# A nanobody against a nuclear transport factor 2 family protein

A glutamate sits at the end of a helix in this site, just before the chain turns into a short loop. It belongs to our target, a nuclear transport factor 2 family protein from Rhizobiaceae, and the binder facing it is a 121-residue nanobody.

Target sequence: MARARKIDPSLRESIDKADKFWQEGNKEWFELLTDDVVVYAVASAEPFEGRKAYEEYFGPRLTGGTRVAKPMTRDIQMLQDDNAVVAQTLQVKEDDVIANIRQSVIWRKVSADDGWKIQHLHTTIIGRPTAADAKGFAKAAPSGIRVLNEKIATISAVLGVAQ

Starting nanobody: QVQLVESGGGLVQAGGSLRLSCAASGFTVSTASMRWYRQAPGKEREWVAAITSDKGSTYYADSVKGRFTISRDNAKNTVYLQMNSLKPEDTAVYYCNVLVIKPGGGGEFYWGQGTQVTVSA

Folding the sequences together gives this model.
Amino acid sequence: MARARKIDPSLRESIDKADKFWQEGNKEWFELLTDDVVVYAVASAEPFEGRKAYEEYFGPRLTGGTRVAKPMTRDIQMLQDDNAVVAQTLQVKEDDVIANIRQSVIWRKVSADDGWKIQHLHTTIIGRPTAADAKGFAKAAPSGIRVLNEKIATISAVLGVAQ
Amino acid sequence: QVQLVESGGGLVQAGGSLRLSCAASGFTVSTASMRWYRQAPGKEREWVAAITSDKGSTYYADSVKGRFTISRDNAKNTVYLQMNSLKPEDTAVYYCNVLVIKPGGGGEFYWGQGTQVTVSA
């Protein structure tokens, strides 16, 4: 019976760096992407082809704001010794808005010296963003739907890990 | 027991300078992302500057780039914001903030109580 491939510890380290850099608004996030990365972002009709194009779009959106993310699920599958897919669901909290996202991430070990980098990133928002406070109420706001729609526009602009 | 205490605010004429301090306790400033935010009357709080954990890379909002410098002193467990060429538009309460990130990606913010900066024409 074939054994599942062991997860390379250096891949876990790179995933931890990605989580850290993204939440910190640290532009070293882009150093974890290949030069020819493809990014399918939620708010864009077209993918970003190449790190430069993606960084021009997301660089300003990465810095600033307050955001944290919690991995709700994270499944790592080694396809080869130097290729992996990470399928994950994250809960992102920005200011007083919570959004759930689903991501598929292809990691490639470029070389022993350069390490693991993201080759492909695809994000989908799951459902509509909600107020962070479960007691935030429609009664207090003139239109709960309108407030959530305004926050959807804001959170989509900031969810640049996938965008 | 994370605590942040800002100081160094005051009244200054346009073109002047101030240095804000953020004294931290309950954690080591070099291990966390430290940030400055500001809030002018009637406006939402906005990010101003950040210094990252470990390497201490620095980032700035466009409105302050070239005029403000964030730095830290690990021996004093303190983060600074040096503000030069101040403008009336810089008038705000300035807040220090720390992002603490747990293994596995979860993070949490902590805030100080703020220090007032007023820049007169």
């Amino acid at each position: 019976m074939a054994r599942a491939r062991k997860i390379d510890p250096s891949l876990r380290e790179s995933i931890d760096k990605a989580d850290k850099f993204w939440q910190e608004g640290n532009k070293e996030w882009f150093e974890l992407l290949t030069d020819d990365v493809v990014v399918y972002a939620v708010a864009s009709a077209e993918p970003f082809e190449g790190r430069k194009a993606y960084e021009e779009y997301f660089g300003p959106r990465l810095t600033g704001g307050t955001r944290v993310a919690k991995p709700m699920t994270r499944d790592i599958q080694m396809l080869q010794d130097d290729n992996a897919v990470v399928a994950q669901t994250l809960q992102v909290k920005e200011d007083d808005v919570i959004a759930n996202i689903r991501q598929s991430v292809i990691w490639r070990k470029v070389s022993a010296d350069d390490g693991w980098k993201i080759q492909h990133l695809h994000t989908t928002i799951i459902g509509r963003p909600t107020a962070a406070d479960a007691k935030g109420f429609a009664k207090a706001a003139p239109s709960g739907i309108r407030v959530l729609n305004e926050k959807i526009a804001t959170i989509s602009a900031v969810l640049g890990v996938a965008q | 027991q994370v605590q942040l205490v800002e100081s160094g605010g005051g009244l200054v004429q346009a073109g002047g300078s101030l240095r804000l301090s953020c004294a931290a306790s309950g954690f080591t400033v070099s291990t966390a992302s430290m940030r400055w935010y500001r809030q002018a009357p009637g406006k939402e709080r906005e990010w101003v500057a950040a210094i990252t954990s470990d390497k201490g890379s620095t980032y700035y909002a466009d409105s302050v780039k070239g005029r403000f410098t964030i730095s830290r002193d690990n021996a004093k467990n303190t983060v600074y914001l040096q503000m030069n060429s101040l403008k009336p538009e810089d008038t705000a309460v300035y807040y220090c903030n720390v992002l603490v990130i747990k293994p596995g990606g979860g993070g949490e913010f902590y805030w100080g109580q703020g220090t007032q900066v007023t820049v007169s024409a």

All structures and binding outcomes here are computed, with no affinity measurement behind them. Numbering is sequential along each chain, rather than an antibody scheme. Each round mutates the parent, the best nanobody so far.

## CDR2 and the CDR3 tip

Round 1 tries Y59I+E108D. In CDR2, Y59 hydrogen-bonds to target N26 and the K27 backbone and rests against T63, while E108 in CDR3 grazes target V68. The variant's predicted grip is weaker than the parent's. No reliable pose emerges, so we cannot tell which mutation matters.

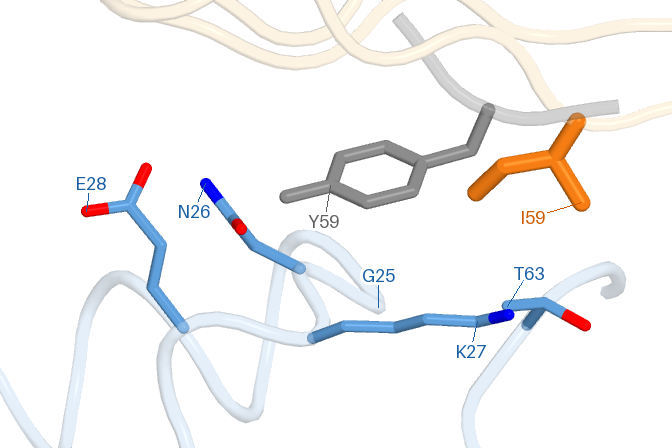
Y59I near target N26, K27 and T63, with the old side chain gray, the new one orange and target residues blue. The close-ups each come from a single predicted structure, whose polar contacts are dashed; only those that persist from model to model count as bonds in the text.

Round 2 is G105E+E108D. The G105 backbone hydrogen-bonds to target Q23, and E108 again only brushes V68. With both adopted, the nanobody is predicted to bind more tightly, and this becomes the parent. E105 lies lightly against target K70 and P71, and D108 still skims V68. Acidity near a lysine may help, but these faint contacts explain little.

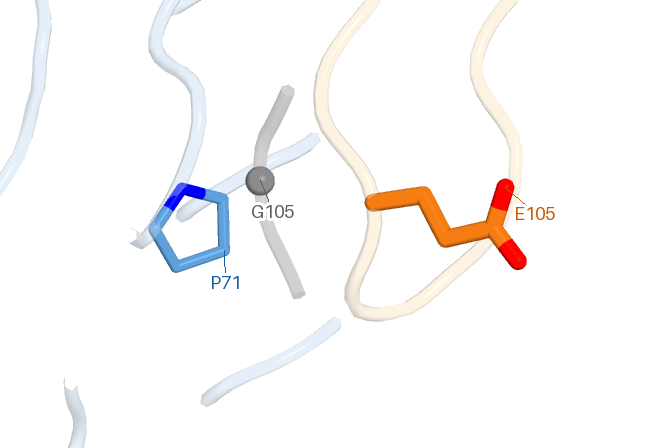
G105E beside target P71, with the old binder laid onto the new pose.

Round 3 combines T52S+D54E+E105F. T52 leans on target N26, D54 forms a salt bridge with K20, and E105 grazes K70 and P71. The computed verdict is destabilizing. S52 and E54 keep those partners, and F105 spreads over target D19, Q23, A69, P71, R74 and L90. However, binder R35 and Y59 lose hydrogen bonds to the target's Q23 backbone and N26, respectively. The ring's extra contact may not repay burying polar groups.

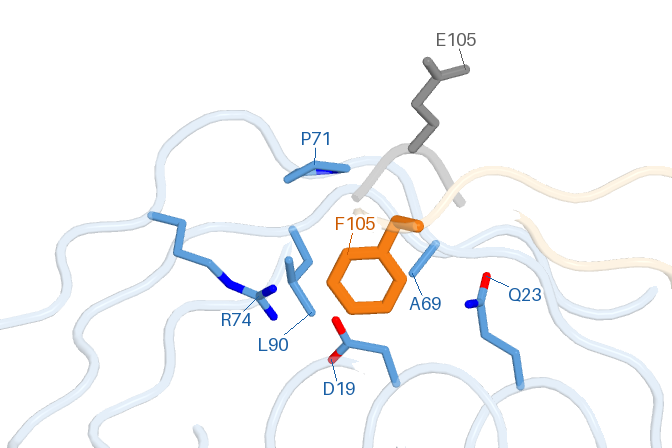
E105F among target D19, Q23, A69, P71, R74 and L90.

Round 4 pairs T52S+G107N. T52 touches target N26, and the G107 backbone hydrogen-bonds to target Q23. On this prediction, binding would be much weaker. The complex has no dependable pose; perhaps CDR3 needs glycine's backbone freedom here.

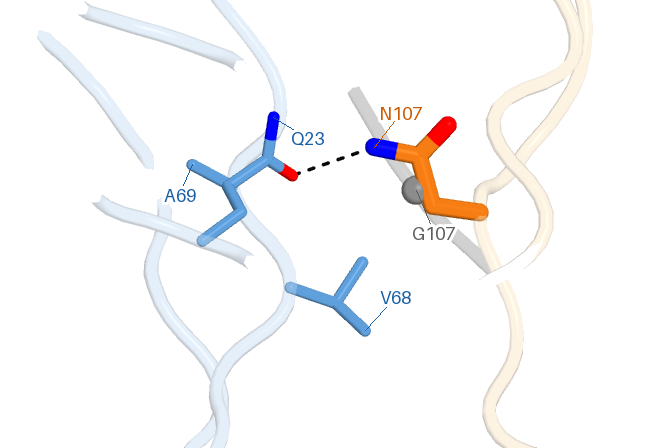
G107N near target Q23, V68 and A69.

## CDR1 and the flanks of CDR3

Take S33Y+F109Q for round 5. S33 in CDR1 sits against target E24, the helix-end glutamate, and F109 covers target T66, R67 and V68. The pair badly hurts predicted binding. No convincing pose forms, possibly because tyrosine is too bulky beside E24.

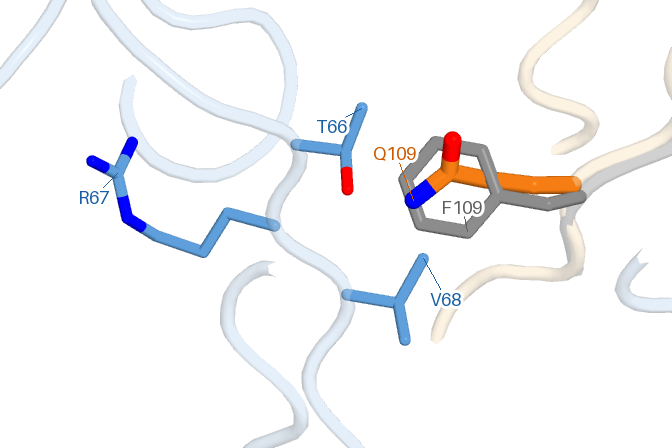
F109Q beside target T66, R67 and V68.

Round 6 brings K55G+I101W+F109H. K55 pairs with target E28, I101 lies against K20, and F109 covers T66 through V68. Modelled binding is weaker than in the parent. The pose shifts, with W101 reaching target D19, K20 and Q23, and H109 hydrogen-bonding to the R67 backbone. G55 loses contact, while binder D54 leaves target K20 and approaches the like-charged E28. Losing both salt bridges plausibly outweighs the gains.

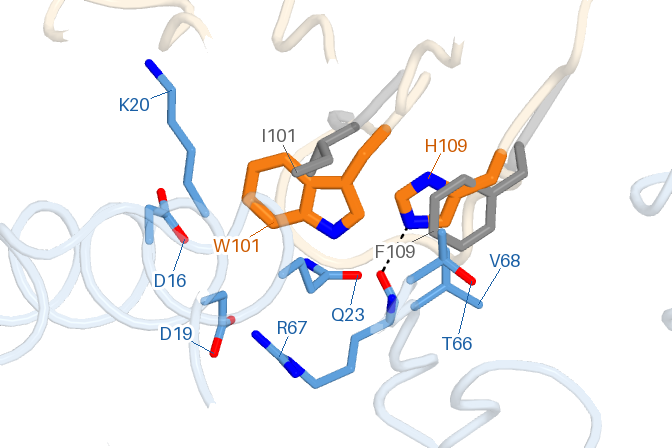
F109H and I101W with target D19, K20, Q23 and T66 through V68.

Round 7 is R35F+D108K. R35 hydrogen-bonds to the target backbone at Q23, E24 and G65, and D108 skims V68. With these changes, the nanobody is expected to bind far more loosely. Its placement is uncertain, but phenylalanine cannot donate arginine's hydrogen bonds, and the charge reversal may add to the cost.

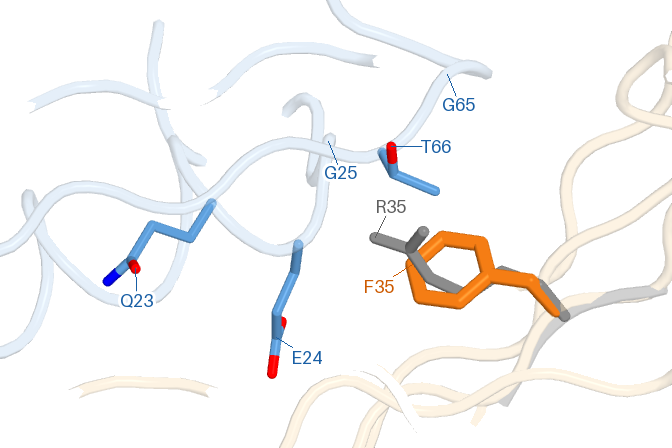
R35F near target Q23, E24 and G65, with the variant laid onto the earlier pose.

Round 8 tests R35L+I101Q, replacing the same backbone-binding arginine and the isoleucine against target K20. The prediction is strongly destabilizing. Again no pose is trustworthy. Both hydrophobic replacements suggest that position 35 needs a hydrogen-bond donor, though neither is tested alone.

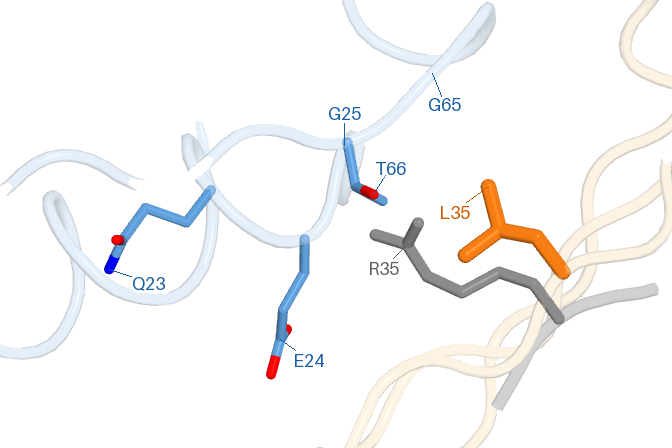
R35L near target Q23, E24 and G65.

## Around the target's N26 loop and T63

Round 9 joins T52S+Y59I+F109E. T52 meets target N26; Y59 hydrogen-bonds to N26 and the K27 backbone and touches T63; F109 covers T66 through V68. Together they would make binding much stronger, by this prediction, and the variant becomes the parent.

The pose shifts. S52 grazes target E24 and N26, I59 settles against G25 and T63, and E109 keeps V68 while forming a salt bridge with K93. Binder R35 gives up the target's Q23 backbone and gains a hydrogen bond to T66, and the binder's S53 backbone bonds to E24. Smaller CDR2 side chains may permit this seating while the new charge pair secures it. T52S and Y59I both appeared in earlier losing variants, so the credit belongs to the combination.

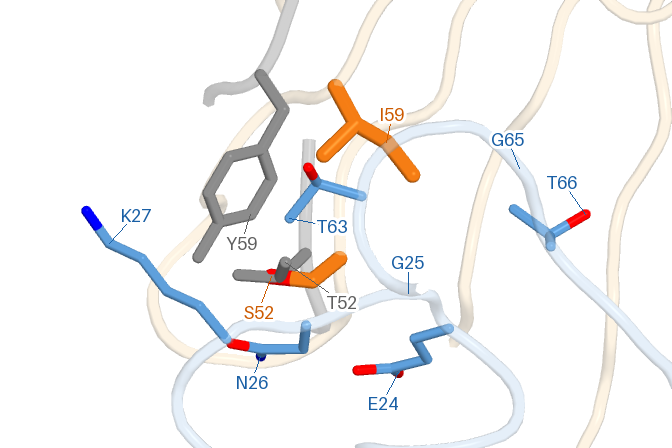
Y59I and T52S with target E24, G25, N26 and T63.

Round 10 tries S52A+S57L+G104I. Both serines brush target N26, S52 also brushes E24, and G104 skims D16 and P71. Predicted binding suffers badly. A52 and I104 keep their faint contacts, L57 reaches target E28, and binder P103 leaves target D16. These modest changes do not explain so large a drop.

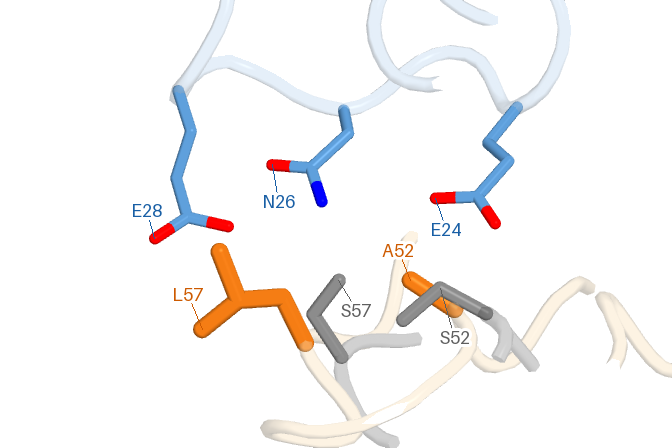
S52A and S57L near target E24, N26 and E28.

Round 11 is I59V+Y110R. I59 rests against target G25 and T63, while Y110 has no consistent partner. The variant's computed hold is far weaker than the parent's. V59 reaches only T63, and R110 approaches the like-charged target K139. Binder R35, S53 and D108 lose their links to target T66, E24 (from the S53 backbone) and K70, respectively. Poorer filling, repulsion or both could be responsible.

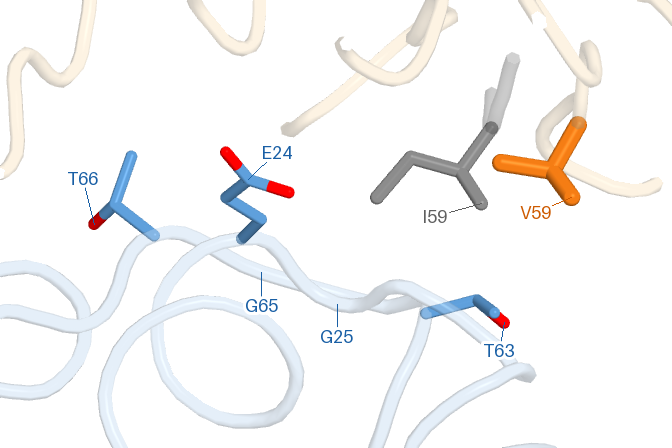
I59V near target G25 and T63.

Round 12 makes I59Y+D108E. I59 touches target G25 and T63, and D108 forms a salt bridge with K70. With these reversions, the nanobody is predicted to bind more loosely. Y59 regains the target's K27 backbone, and E108 switches to K139. The R35 and S53 backbone hydrogen bonds gained in round 9 disappear, as does the salt bridge from framework E44 to target R146. The larger residues seem to disturb the seating.

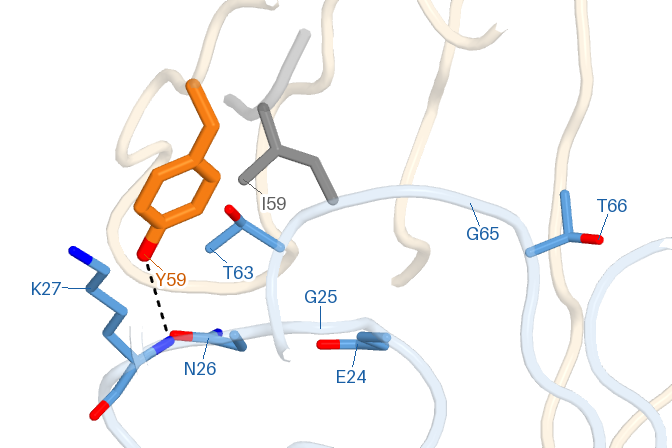
I59Y among target G25, N26, K27 and T63.

Round 13 is S33R+I59Y+D108E, altering the contacts with target E24, G25 and T63, and K70, respectively. The modelled effect is heavily destabilizing. No credible pose remains. Only S33R separates this from round 12, which suggests that arginine is too large here despite its complementary charge.

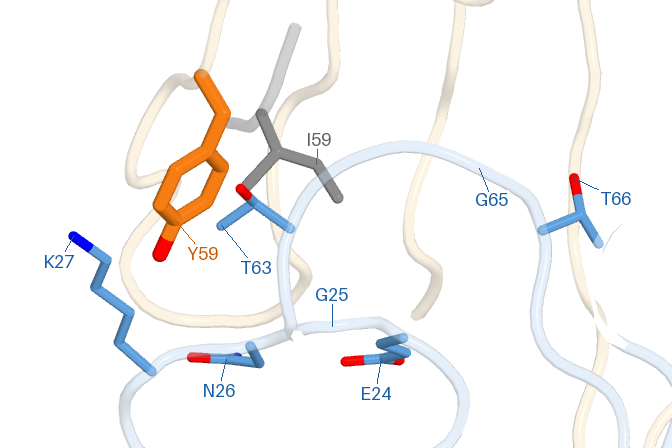
I59Y near target G25, K27 and T63.

## Along the target's K20 to E24 helix

Round 14 combines A50P+S57D+I101V. A50 grazes target T66, S57 grazes N26, and I101 lies across K20 and Q23. On this prediction, binding would weaken greatly. P50 loses contact, D57 pairs with target K27, and V101 keeps both partners. The three links lost in round 12 vanish again, perhaps because proline distorts the base of CDR2.

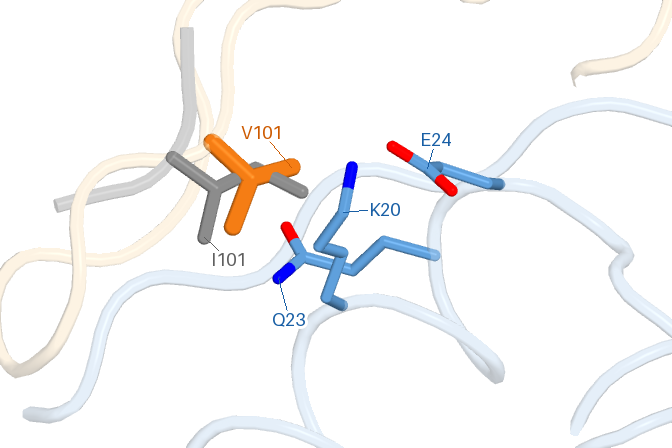
I101V beside target K20, Q23 and E24.

Consider S33E+L99Y in round 15. S33 adjoins target E24, and L99 spans Q23 and V68. The pair sharply reduces expected binding. No pose is dependable, but acid beside acid and a ring crowding leucine's space are both plausible costs.

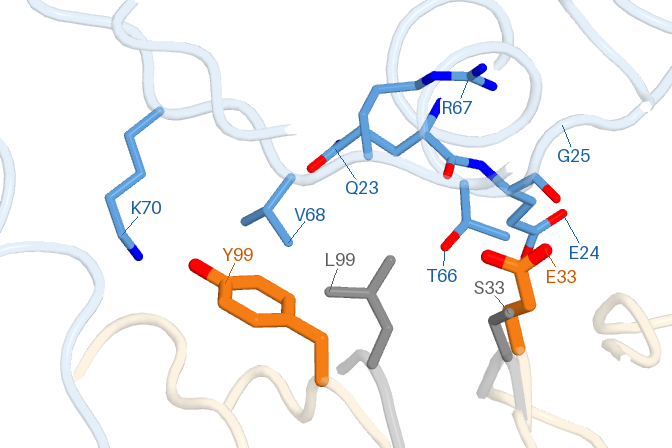
L99Y and S33E near target Q23, E24 and V68, with the variant laid onto the earlier pose.

Round 16 tries S53K+G104K. S53 hydrogen-bonds to target E24 through both backbone and side chain, and G104 skims D16 and P71. Predicted binding is far weaker than in the parent. The pose is unresolved; lysine probably cannot reproduce serine's short-range bonding, and may be repelled by target K20.

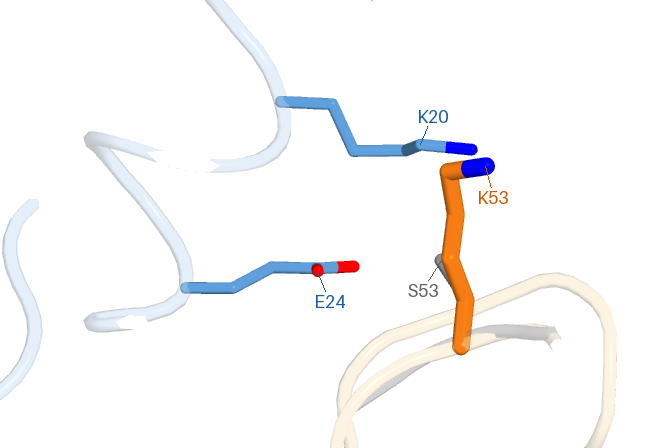
S53K near target K20 and E24, with the variant laid onto the earlier pose.

Round 17 pairs S52I+D108E. S52 lightly meets target E24 and N26, and D108 pairs with K70. Once both are in, the modelled nanobody binds much more loosely. I52 presses against E24 and N26, and E108 keeps K70. However, the S53 backbone loses target E24, I59 loses G25, and E44 loses R146. Isoleucine may wedge CDR2 away, although D108E could contribute.

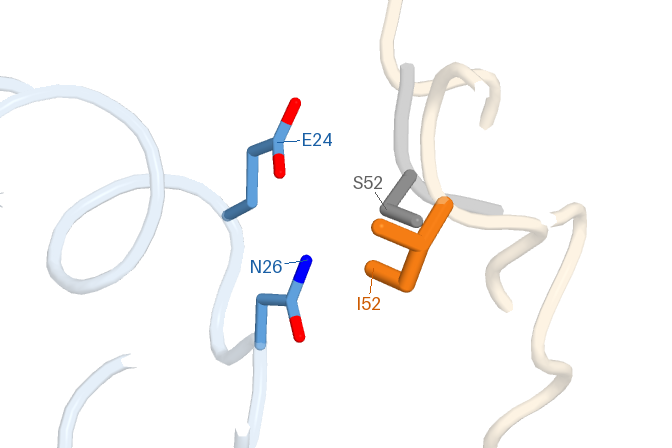
S52I against target E24 and N26.

Round 18 is S57R+L99K+I101K. S57 brushes target N26, L99 spans Q23 and V68, and I101 covers K20 and Q23. The computed result is severely destabilizing. No reliable pose appears. Replacing hydrophobic contacts with positive charges near target K20 is a likely cost.

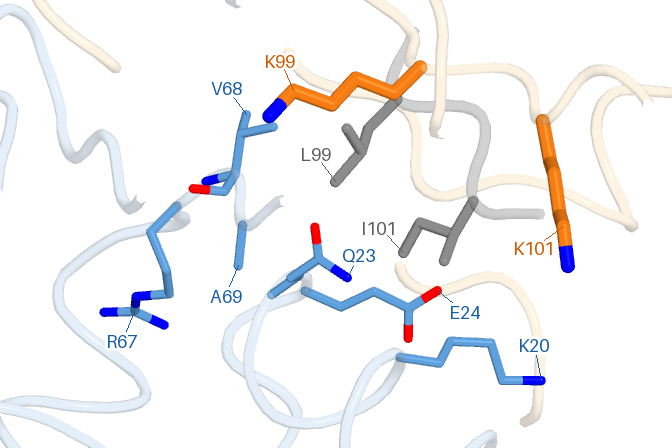
L99K and I101K near target K20, Q23 and V68, with the variant laid onto the earlier pose.

## The whole interface

The best design is the round 9 variant, carrying T52S+Y59I+G105E+E108D+F109E relative to the start. Its predicted binding is far better than the starting nanobody's, with moderate confidence in the interface.

Final nanobody: QVQLVESGGGLVQAGGSLRLSCAASGFTVSTASMRWYRQAPGKEREWVAAISSDKGSTIYADSVKGRFTISRDNAKNTVYLQMNSLKPEDTAVYYCNVLVIKPGEGGDEYWGQGTQVTVSA

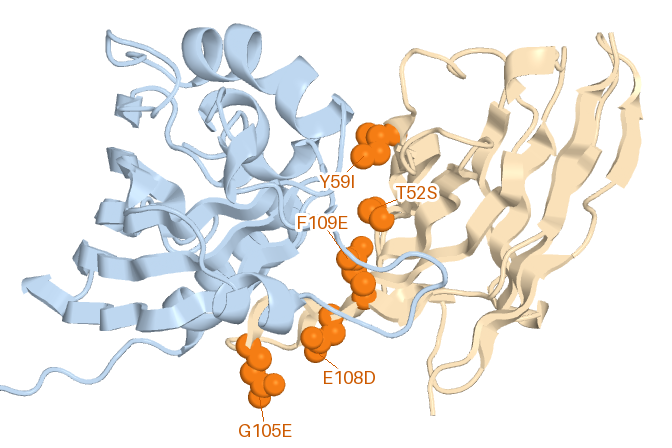
The final complex, with the target pale blue, the binder pale orange and side chains that differ from the start as orange spheres.

Mutations were always made in groups, so these preferences are inferences. Around target E24 and N26, the predictions favor small polar residues, with serines at binder positions 33, 52 and 53. They favor R35 as a donor to target T66, and aliphatic side chains for close contact: I59 against G25 and T63, L99 against Q23 and V68, and I101 against K20 and Q23. G107 supplies backbone hydrogen bonds to target Q23, A69 and K70.

The favored charges complement the target's. Binder D54 meets K20, D108 meets K70, E109 meets K93, E44 meets R146, and K55 meets E28. The predictions argue against bulk beside target E24, hydrophobic replacements for binder R35, and added positive charge in CDR3. They also disfavor gaining a contact at the expense of the hydrogen bonds to target E24 and T66.